# Nanobody variants against a pyridine nucleotide-disulphide oxidoreductase domain protein

The target is a bacterial pyridine nucleotide-disulphide oxidoreductase dimerisation domain-containing protein.

Target sequence: MKNIFKKKTKDVTITPVFVYTAATEGNSAVNNAFSLSKQSMDYASLPWVVFTDPQIAGAGIDEIEAEKKGIPFEVSKLDLVHVPRALAAQDTRGFIKLIRNTETDKLIGARVVAPEGGELIQQLSMAIKFGITVKDLAESFYPYLTLGESVKLAAITFGKDVSKLSCCAS

Starting nanobody (VHH), numbered sequentially along the chain: QWQLVESGGGLVQAGGSLRLSCTASGFTISDYSVGWYRQTAGNEREWVAFISRQGNKNYADSVKGRFTISRDNAKNTVYLQMNSLKPEDTAVYYCATLRGYYGYERSWGQGTPVTVSS

A model of the two together, with the target as the first chain:
Amino acid sequence: MKNIFKKKTKDVTITPVFVYTAATEGNSAVNNAFSLSKQSMDYASLPWVVFTDPQIAGAGIDEIEAEKKGIPFEVSKLDLVHVPRALAAQDTRGFIKLIRNTETDKLIGARVVAPEGGELIQQLSMAIKFGITVKDLAESFYPYLTLGESVKLAAITFGKDVSKLSCCAS
Amino acid sequence: QWQLVESGGGLVQAGGSLRLSCTASGFTISDYSVGWYRQTAGNEREWVAFISRQGNKNYADSVKGRFTISRDNAKNTVYLQMNSLKPEDTAVYYCATLRGYYGYERSWGQGTPVTVSS
Repeated sequence: MKNIFKKKTKDVTITPVFVYTAATEGNSAVNNAFSLSKQSMDYASLPWVVFTDPQIAGAGIDEIEAEKKGIPFEVSKLDLVHVPRALAAQDTRGFIKLIRNTETDKLIGARVVAPEGGELIQQLSMAIKFGITVKDLAESFYPYLTLGESVKLAAITFGKDVSKLSCCAS
Repeated sequence: QWQLVESGGGLVQAGGSLRLSCTASGFTISDYSVGWYRQTAGNEREWVAFISRQGNKNYADSVKGRFTISRDNAKNTVYLQMNSLKPEDTAVYYCATLRGYYGYERSWGQGTPVTVSS
């Protein structure tokens, strides 16, 4: 059977991978033993990673699928050259991309190209799962000088030109 | 003064076309993402079409293939071309910019009424 990651790169529909799907379905079966019709599989937030250098990771939908679904969306793409941790590590290859529903402000998707991008995508997967807004992401606390700060910077970039981000404490 | 003004609404027969305009004054419309919305009596505003600052376009399923959003930066205007109109498209149409620190707040125009007769 082909690896479904190849198909997912062309079709933004969230399709579970065997490893993640099997684990999730098993837990759901245990927790919902009385009704399969009530079993809800939350594939909308399923995180994935491709272990390249830098890693490529994602969760939720991208702009192609949002367009097909008729969802009002906006994209924020922040190149890692703007992220202090990437500069400190001397590895600025890649970007973080956030997709929000502009009617609800909820994060509906993310794509990451970064060193250890699979670690970064996990928080974004959780944000999508729990309906976290871009405002919530922008107003959250992040450890200084981590790639996690890129989430805040990308969230504020929806309303700002990236070139106007402060180099000093806000 | 910071304003959005919608125009181009009116009465049209089903199957017809209208072109709505959303003209900004007091600011540069291309600095903002812009959406078109519509509202019928007793209902909340419904999103119709959206154009991002980067030029990405998206549409509600109910209008996809019939409506086209576009932007003319020289005229500081966003358009909604509405083709193959149906009586169900009858509404007051509004444009709004997404603005504010995080880009989630809306600044609205006054609305332009559209009536599609069968």

All structures and outcomes here are computed predictions, and none has been tested by experiment.

1. Arg106His, in CDR3, renders the binder far less sticky toward the target in the prediction. The arginine lies against target Glu103, forms a salt bridge with it and hydrogen-bonds to the backbone of target Thr102. With histidine, no reliable binding arrangement emerges. A shorter, mostly neutral side chain probably lacks both the reach and the charge for this acidic loop. The starting design remains the incumbent.

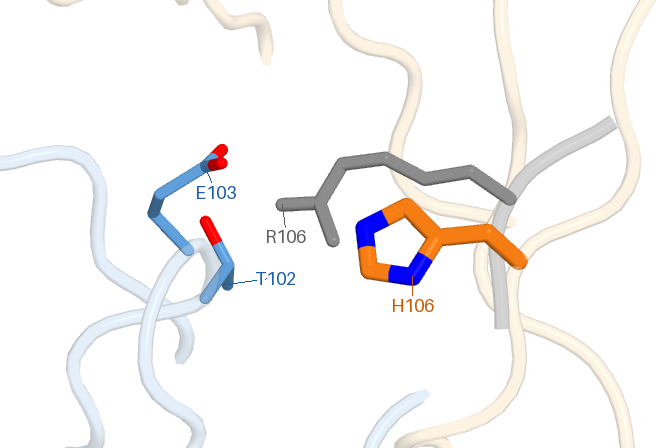
Arg106His beside target Thr102 and Glu103, with the old side chain gray, the new one orange and target residues blue. Dashes in these pictures mark polar contacts in a single prediction; some don't hold up in repeat predictions, and the text doesn't count them.

2. Bearing the Asn58Leu substitution in CDR2, the binder is predicted to bind much less strongly. Asn58 rests against Phe73 on a target strand, whereas the leucine variant cannot be placed with confidence. Leucine might seem a natural partner for an aromatic ring, but its bulk or its lack of a polar group may suit this spot poorly. Asn58 stays.

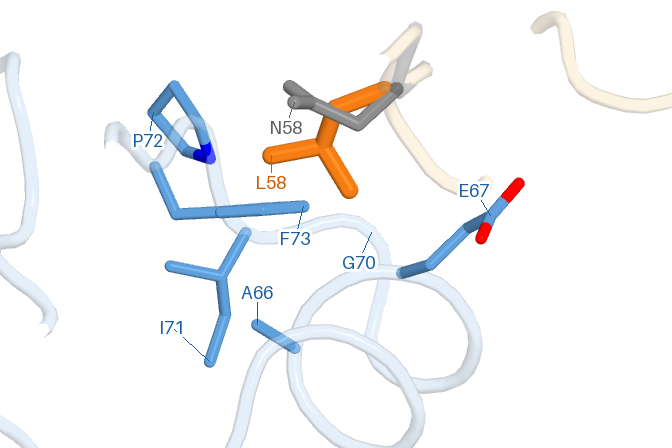
Asn58Leu overlaid on the earlier pose, near target Glu67 and Gly70 through Phe73.

3. The binder is altered by Tyr104Asp in CDR3, and its modelled grip tightens. The tyrosine's packing against target Lys135 is lost, and the aspartate sits near target Asp105, a like charge that would normally repel it. These local contacts do not explain the gain. It may arise elsewhere, since binder Gln54 now hydrogen-bonds to the backbone of target Val75 and binder Tyr101 meets target Ile156. This variant becomes the incumbent.

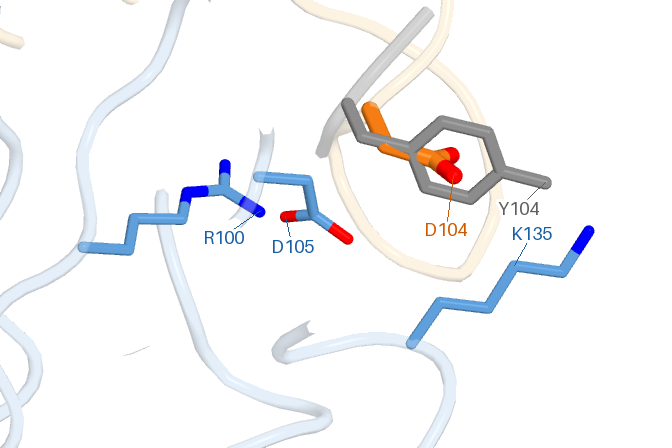
Tyr104Asp with target Arg100, Asp105 and Lys135.

4. In terms of predicted binding, Ser52Met in CDR2 is a large step backward from the incumbent. The serine only grazes target Phe73 and Glu74, and methionine leaves the binder without a dependable placement. Light contact need not mean spare room: a long side chain here may push CDR2 away from the target strand. Ser52 is kept.

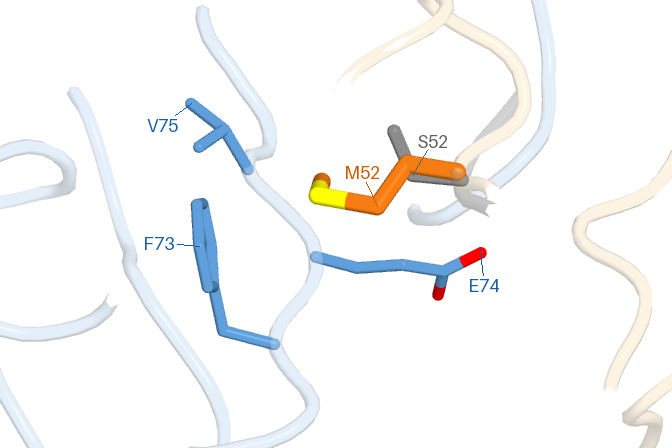
Ser52Met overlaid on the earlier pose, beside target Phe73, Glu74 and Val75.

5. Against the target, the Asp31Trp form is computed to perform far worse than the incumbent. Asp31, in CDR1, makes only glancing contact with target Gly159, and the tryptophan variant yields no trustworthy complex. So faint a contact does not explain the loss, though a large ring may be hard to accommodate at this edge of the site. The substitution is dropped.

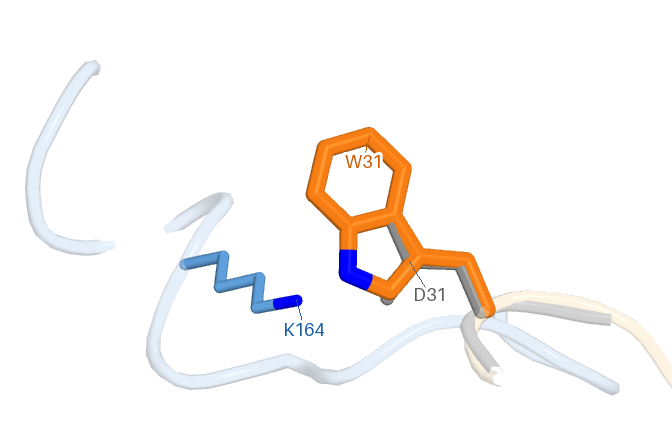
Asp31Trp overlaid on the earlier pose, with target Lys164.

6. The Leu98Ile variant is set against the incumbent, and its predicted binding is far inferior. Leu98, in CDR3, leans on target Thr102, while with isoleucine the binder's position becomes uncertain. The two residues match in size and are both hydrophobic, so shape is the likely issue. Branching next to the backbone could spoil the fit or distort the base of the loop. Leucine stays.

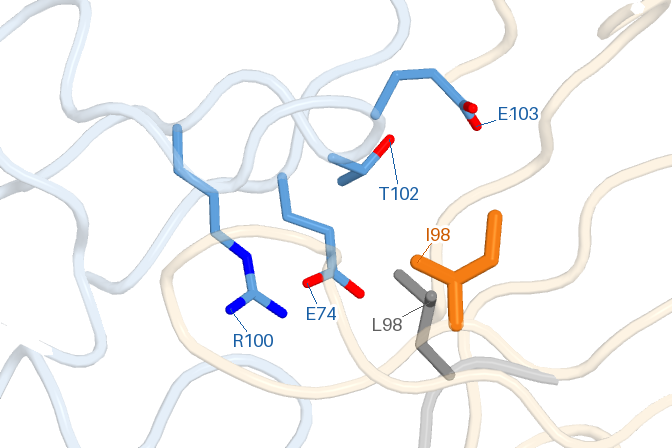
Leu98Ile overlaid on the earlier pose, among target Glu74, Arg100, Thr102 and Glu103.

7. Tyr102Ala, in CDR3, is expected to leave the binder much less sticky toward the target. The tyrosine lies across Lys135, Ala138 and Glu139 on a target helix and hydrogen-bonds to Glu139, while its backbone bonds to target Arg100. The alanine variant has no convincing bound structure, presumably because a methyl group replaces neither the ring's surface nor its hydroxyl. The incumbent stands.

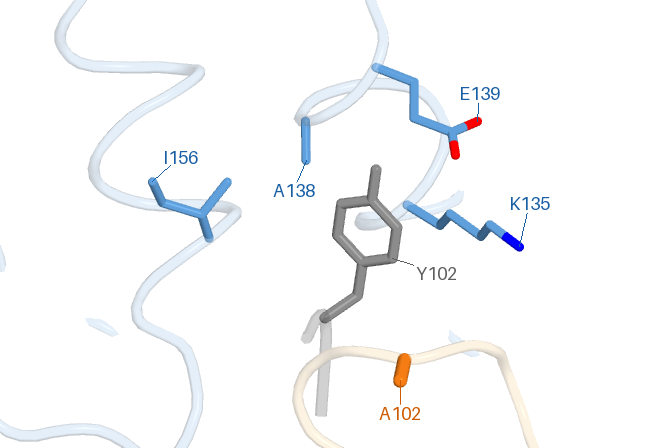
Tyr102Ala overlaid on the earlier pose, with target Lys135, Ala138, Glu139 and Ile156.

8. With Arg106Asn in CDR3, the binder is modelled as binding far less strongly. The incumbent's arginine pairs with target Glu103 and hydrogen-bonds to the backbone of target Thr102, but no contacts can be assigned reliably to the variant. Asparagine can donate hydrogen bonds, yet it fails as histidine does, which suggests that polarity is insufficient without length and positive charge. Arg106 is retained.

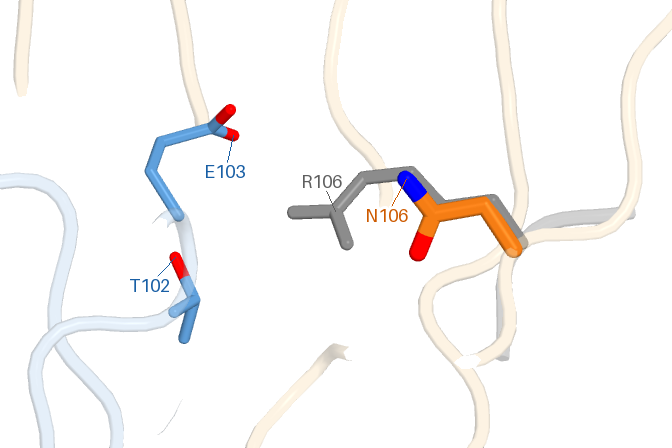
Arg106Asn overlaid on the earlier pose, next to target Thr102 and Glu103.

9. The binder is altered by Ser52Leu in CDR2, which greatly loosens its predicted grip. Serine's faint contact with target Phe73 and Glu74 again gives way to an ill-defined complex. Branched leucine and flexible methionine both do badly, so the position probably needs a small or polar residue. Serine remains.

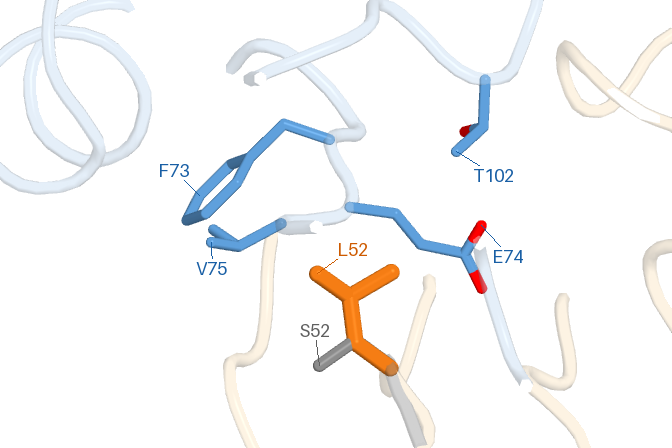
Ser52Leu overlaid on the earlier pose, near target Phe73, Glu74, Val75 and Thr102.

10. For computed binding, Tyr101Thr in CDR3 is a major step back from the incumbent. The tyrosine rests on Ile156, a hydrophobic residue in a target helix, and with threonine the binder finds no clear seat. Threonine is probably too short to cover that surface as the ring does. The variant is set aside.

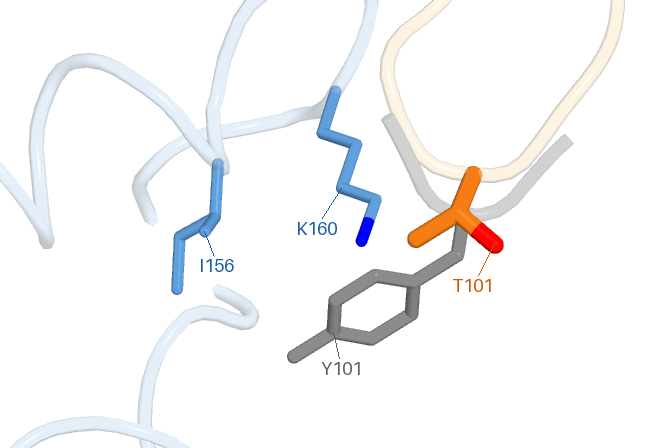
Tyr101Thr with target Ile156 and Lys160.

11. The Asn56Trp form is predicted to perform better against the target than the incumbent. Asn56, in CDR2, touches only target Phe73. Tryptophan keeps that contact and extends to Glu63 and Glu67 on a target helix. The broad indole plausibly spans strand and helix, covering the phenyl ring and the carbon portions of the glutamates. Asn56Trp joins Tyr104Asp in the new incumbent.

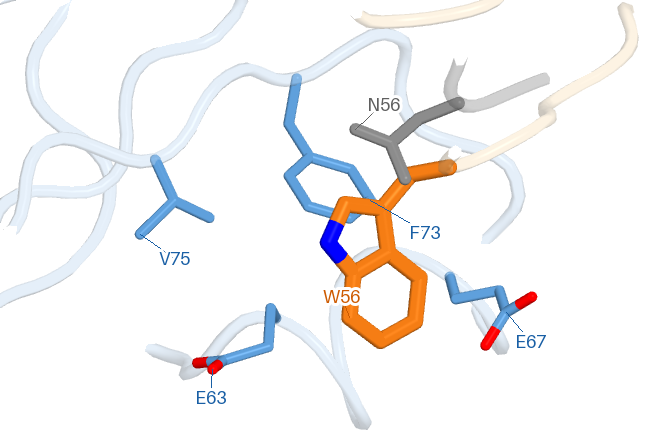
Asn56Trp among target Glu63, Glu67, Phe73 and Val75.

12. Set against the incumbent, the Asn58Thr variant shows superior predicted binding. In the incumbent, this CDR2 asparagine contacts target Gly70, Ile71, Pro72 and Phe73 and hydrogen-bonds to the Ile71 backbone. Threonine gives up that bond and Pro72, keeps the other packing and adds target Glu67. Its compact, partly polar side chain may fit where leucine does not, although leucine is tried only without binder Trp56. Asn58Thr is carried forward.

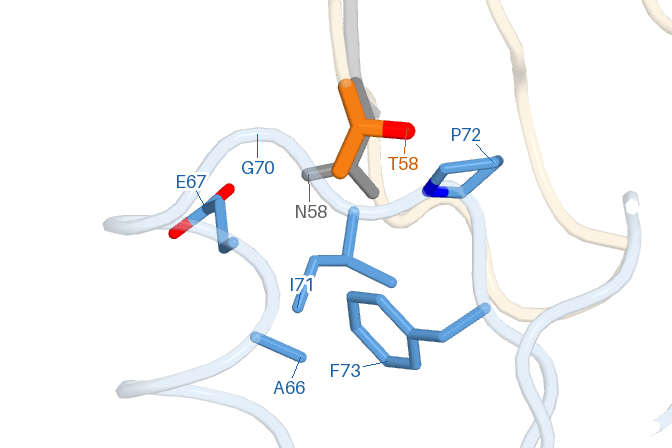
Asn58Thr beside target Ala66, Glu67 and Gly70 through Phe73.

13. Tyr102Arg, in CDR3, makes the modelled binder far less sticky toward the target. The backbone bond to target Arg100 survives, but packing against target Lys135, Ala138, Glu139 and Ile156 disappears, as does the hydrogen bond to Glu139. Binder Asp104 also leaves the vicinity of target Asp105. Arginine forms no salt bridge with target Glu139, and the patch appears to prefer a flat ring to a flexible cation. Tyr102 stays.

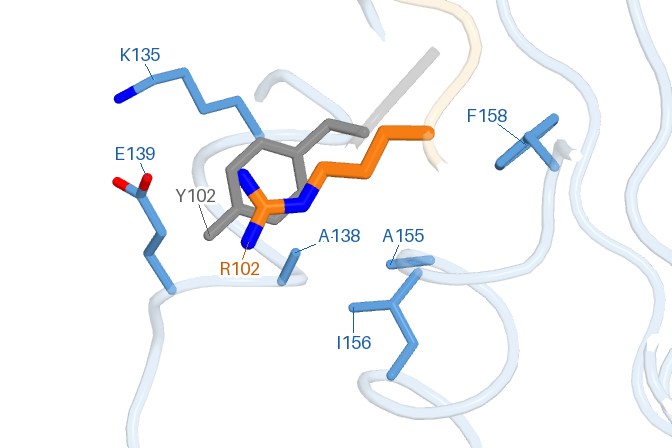
Tyr102Arg with target Lys135, Ala138, Glu139, Ile156 and Phe158.

14. Carrying Leu98Ser in CDR3, the binder is expected to bind much less strongly. Leucine's contact with target Thr102 is lost, and serine finds no lasting partner. Binder Phe50 shifts from target Glu74 to Phe73, binder Gly103 loses its backbone bond to target Arg100, and binder Asp104 parts from target Asp105. A new bond from binder Thr58 to the backbone of target Ile71 does not compensate. Taken with the isoleucine result, this suggests that leucine's particular shape braces the surrounding interface. Leu98 is kept.

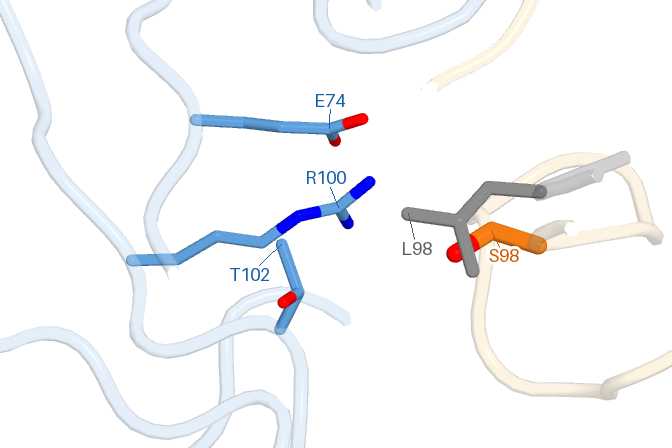
Leu98Ser near target Glu74, Arg100 and Thr102.

15. The binder is altered by Arg53Ala in CDR2, and its computed grip loosens. Arginine hydrogen-bonds to the backbone of target Phe158 at the end of a helix, whereas alanine simply touches target Gly159. Exposed carbonyls at a helix end suit a positive donor, which may account for the loss. Binder Thr58 gains a bond to the backbone of target Ile71, but the incumbent holds.

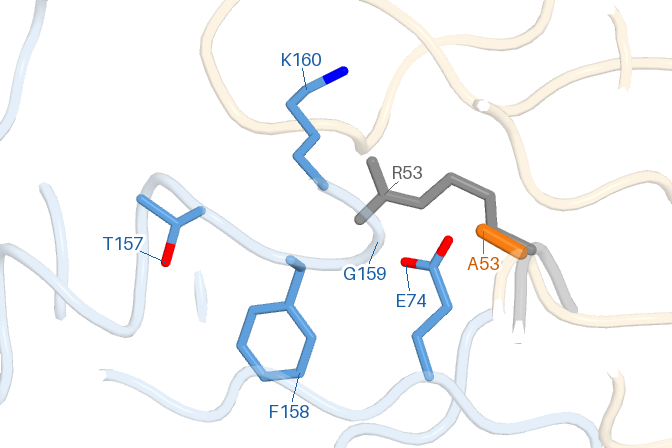
Arg53Ala with target Glu74 and Thr157 through Lys160.

16. In terms of predicted binding, Gly103Gln in CDR3 is a step backward. Glutamine preserves glycine's backbone bond to target Arg100 and adds packing against target Gly159 and Lys160, so the contacts alone do not explain the decline. Glycine may permit a loop conformation that a side chain strains. The substitution is not kept.

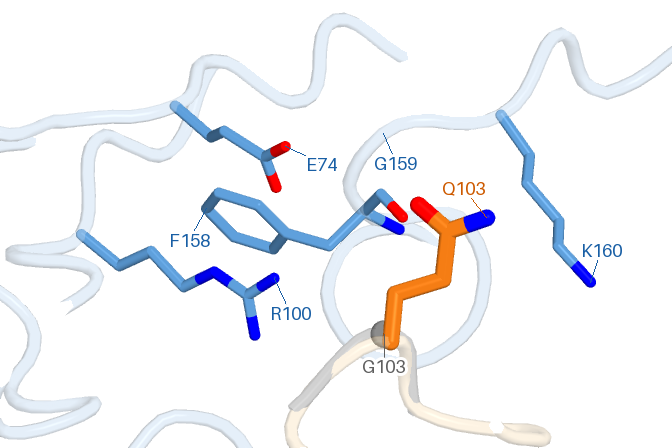
Gly103Gln among target Glu74, Arg100, Gly159 and Lys160.

17. Against the target, the Tyr102Gln form is predicted to do far worse than the incumbent. Glutamine merely brushes target Lys135, losing tyrosine's broad packing and its bonds to target Glu139 and Arg100. CDR3 seems to rearrange: binder Gly100 replaces Gly103 in bonding to target Arg100, and binder Asp104 moves away from target Asp105. Binder Trp47 and Arg53 gain contacts with target Gly70 and the Lys160 backbone, respectively, without making up the loss. As with alanine and arginine, the missing ring is the likely cause, and tyrosine stays.

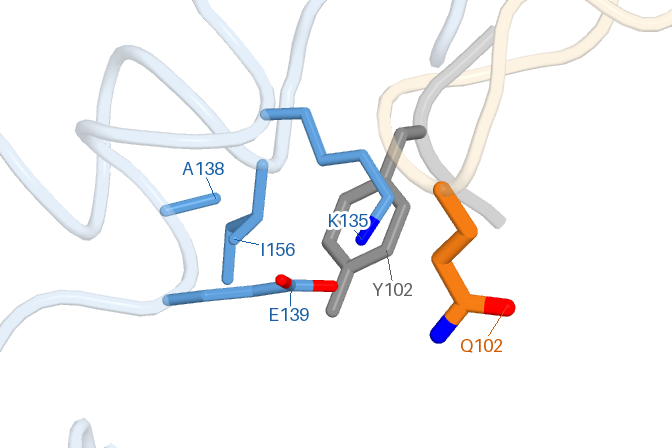
Tyr102Gln beside target Lys135, Ala138, Glu139 and Ile156.

18. When the Thr58His variant is compared with the incumbent, its modelled binding is far inferior. This CDR2 histidine keeps threonine's contacts with target Ile71 and Phe73 and picks up Pro72, but loses Glu67 and Gly70. Histidine and leucine are both larger than threonine or asparagine, which points to limited room beside this target loop. Thr58 is retained.

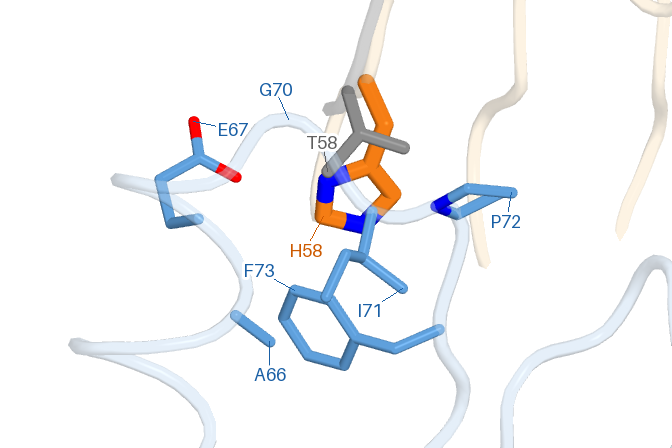
Thr58His with target Ala66, Glu67 and Gly70 through Phe73.

The best design overall is Asn56Trp/Asn58Thr/Tyr104Asp. It is predicted to bind far better than the starting nanobody, and its interface is modelled with confidence.

Final sequence: QWQLVESGGGLVQAGGSLRLSCTASGFTISDYSVGWYRQTAGNEREWVAFISRQGWKTYADSVKGRFTISRDNAKNTVYLQMNSLKPEDTAVYYCATLRGYYGDERSWGQGTPVTVSS

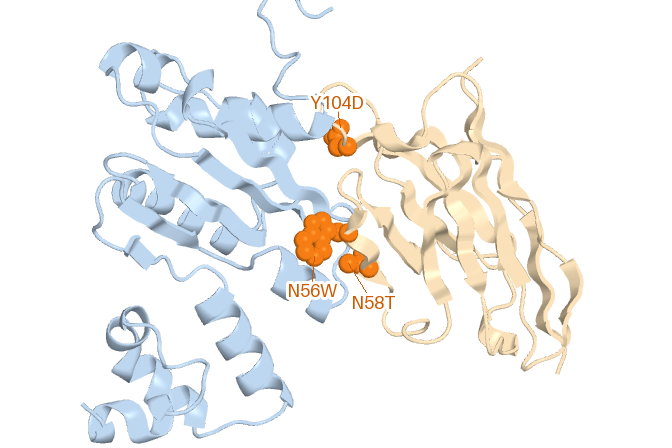
The whole final complex, with the target pale blue, the binder pale orange and the Asn56Trp/Asn58Thr/Tyr104Asp side chains as orange spheres.

In the binder's CDR3, the predictions favor tyrosines at 101 and 102, the first against target Ile156 and Lys160 and the second across target Lys135, Ala138, Glu139 and Ile156. They also favor leucine at 98 against target Thr102, glycine at 103 with its backbone bonded to target Arg100, and a long, positive arginine at 106 for target Glu103. Aspartate is preferred to tyrosine at 104, for reasons that remain unclear.

In CDR2, they favor a broad aromatic at 56 over target Glu63, Glu67 and Phe73, a compact threonine at 58, a small serine at 52, and arginine at 53 to reach the backbone of target Phe158. Binder Ser33 and Tyr37 hydrogen-bond to target Glu74 and Glu103, respectively, while binder Trp47 and Phe50 cover target Pro72 and residues nearby. No variant tests these supporting positions.

The changes to avoid, by these predictions, are added bulk at binder positions 31, 52, 58 and 103, loss of either CDR3 ring at 101 or 102, shortening of Arg53 or Arg106, and even a conservative swap at Leu98.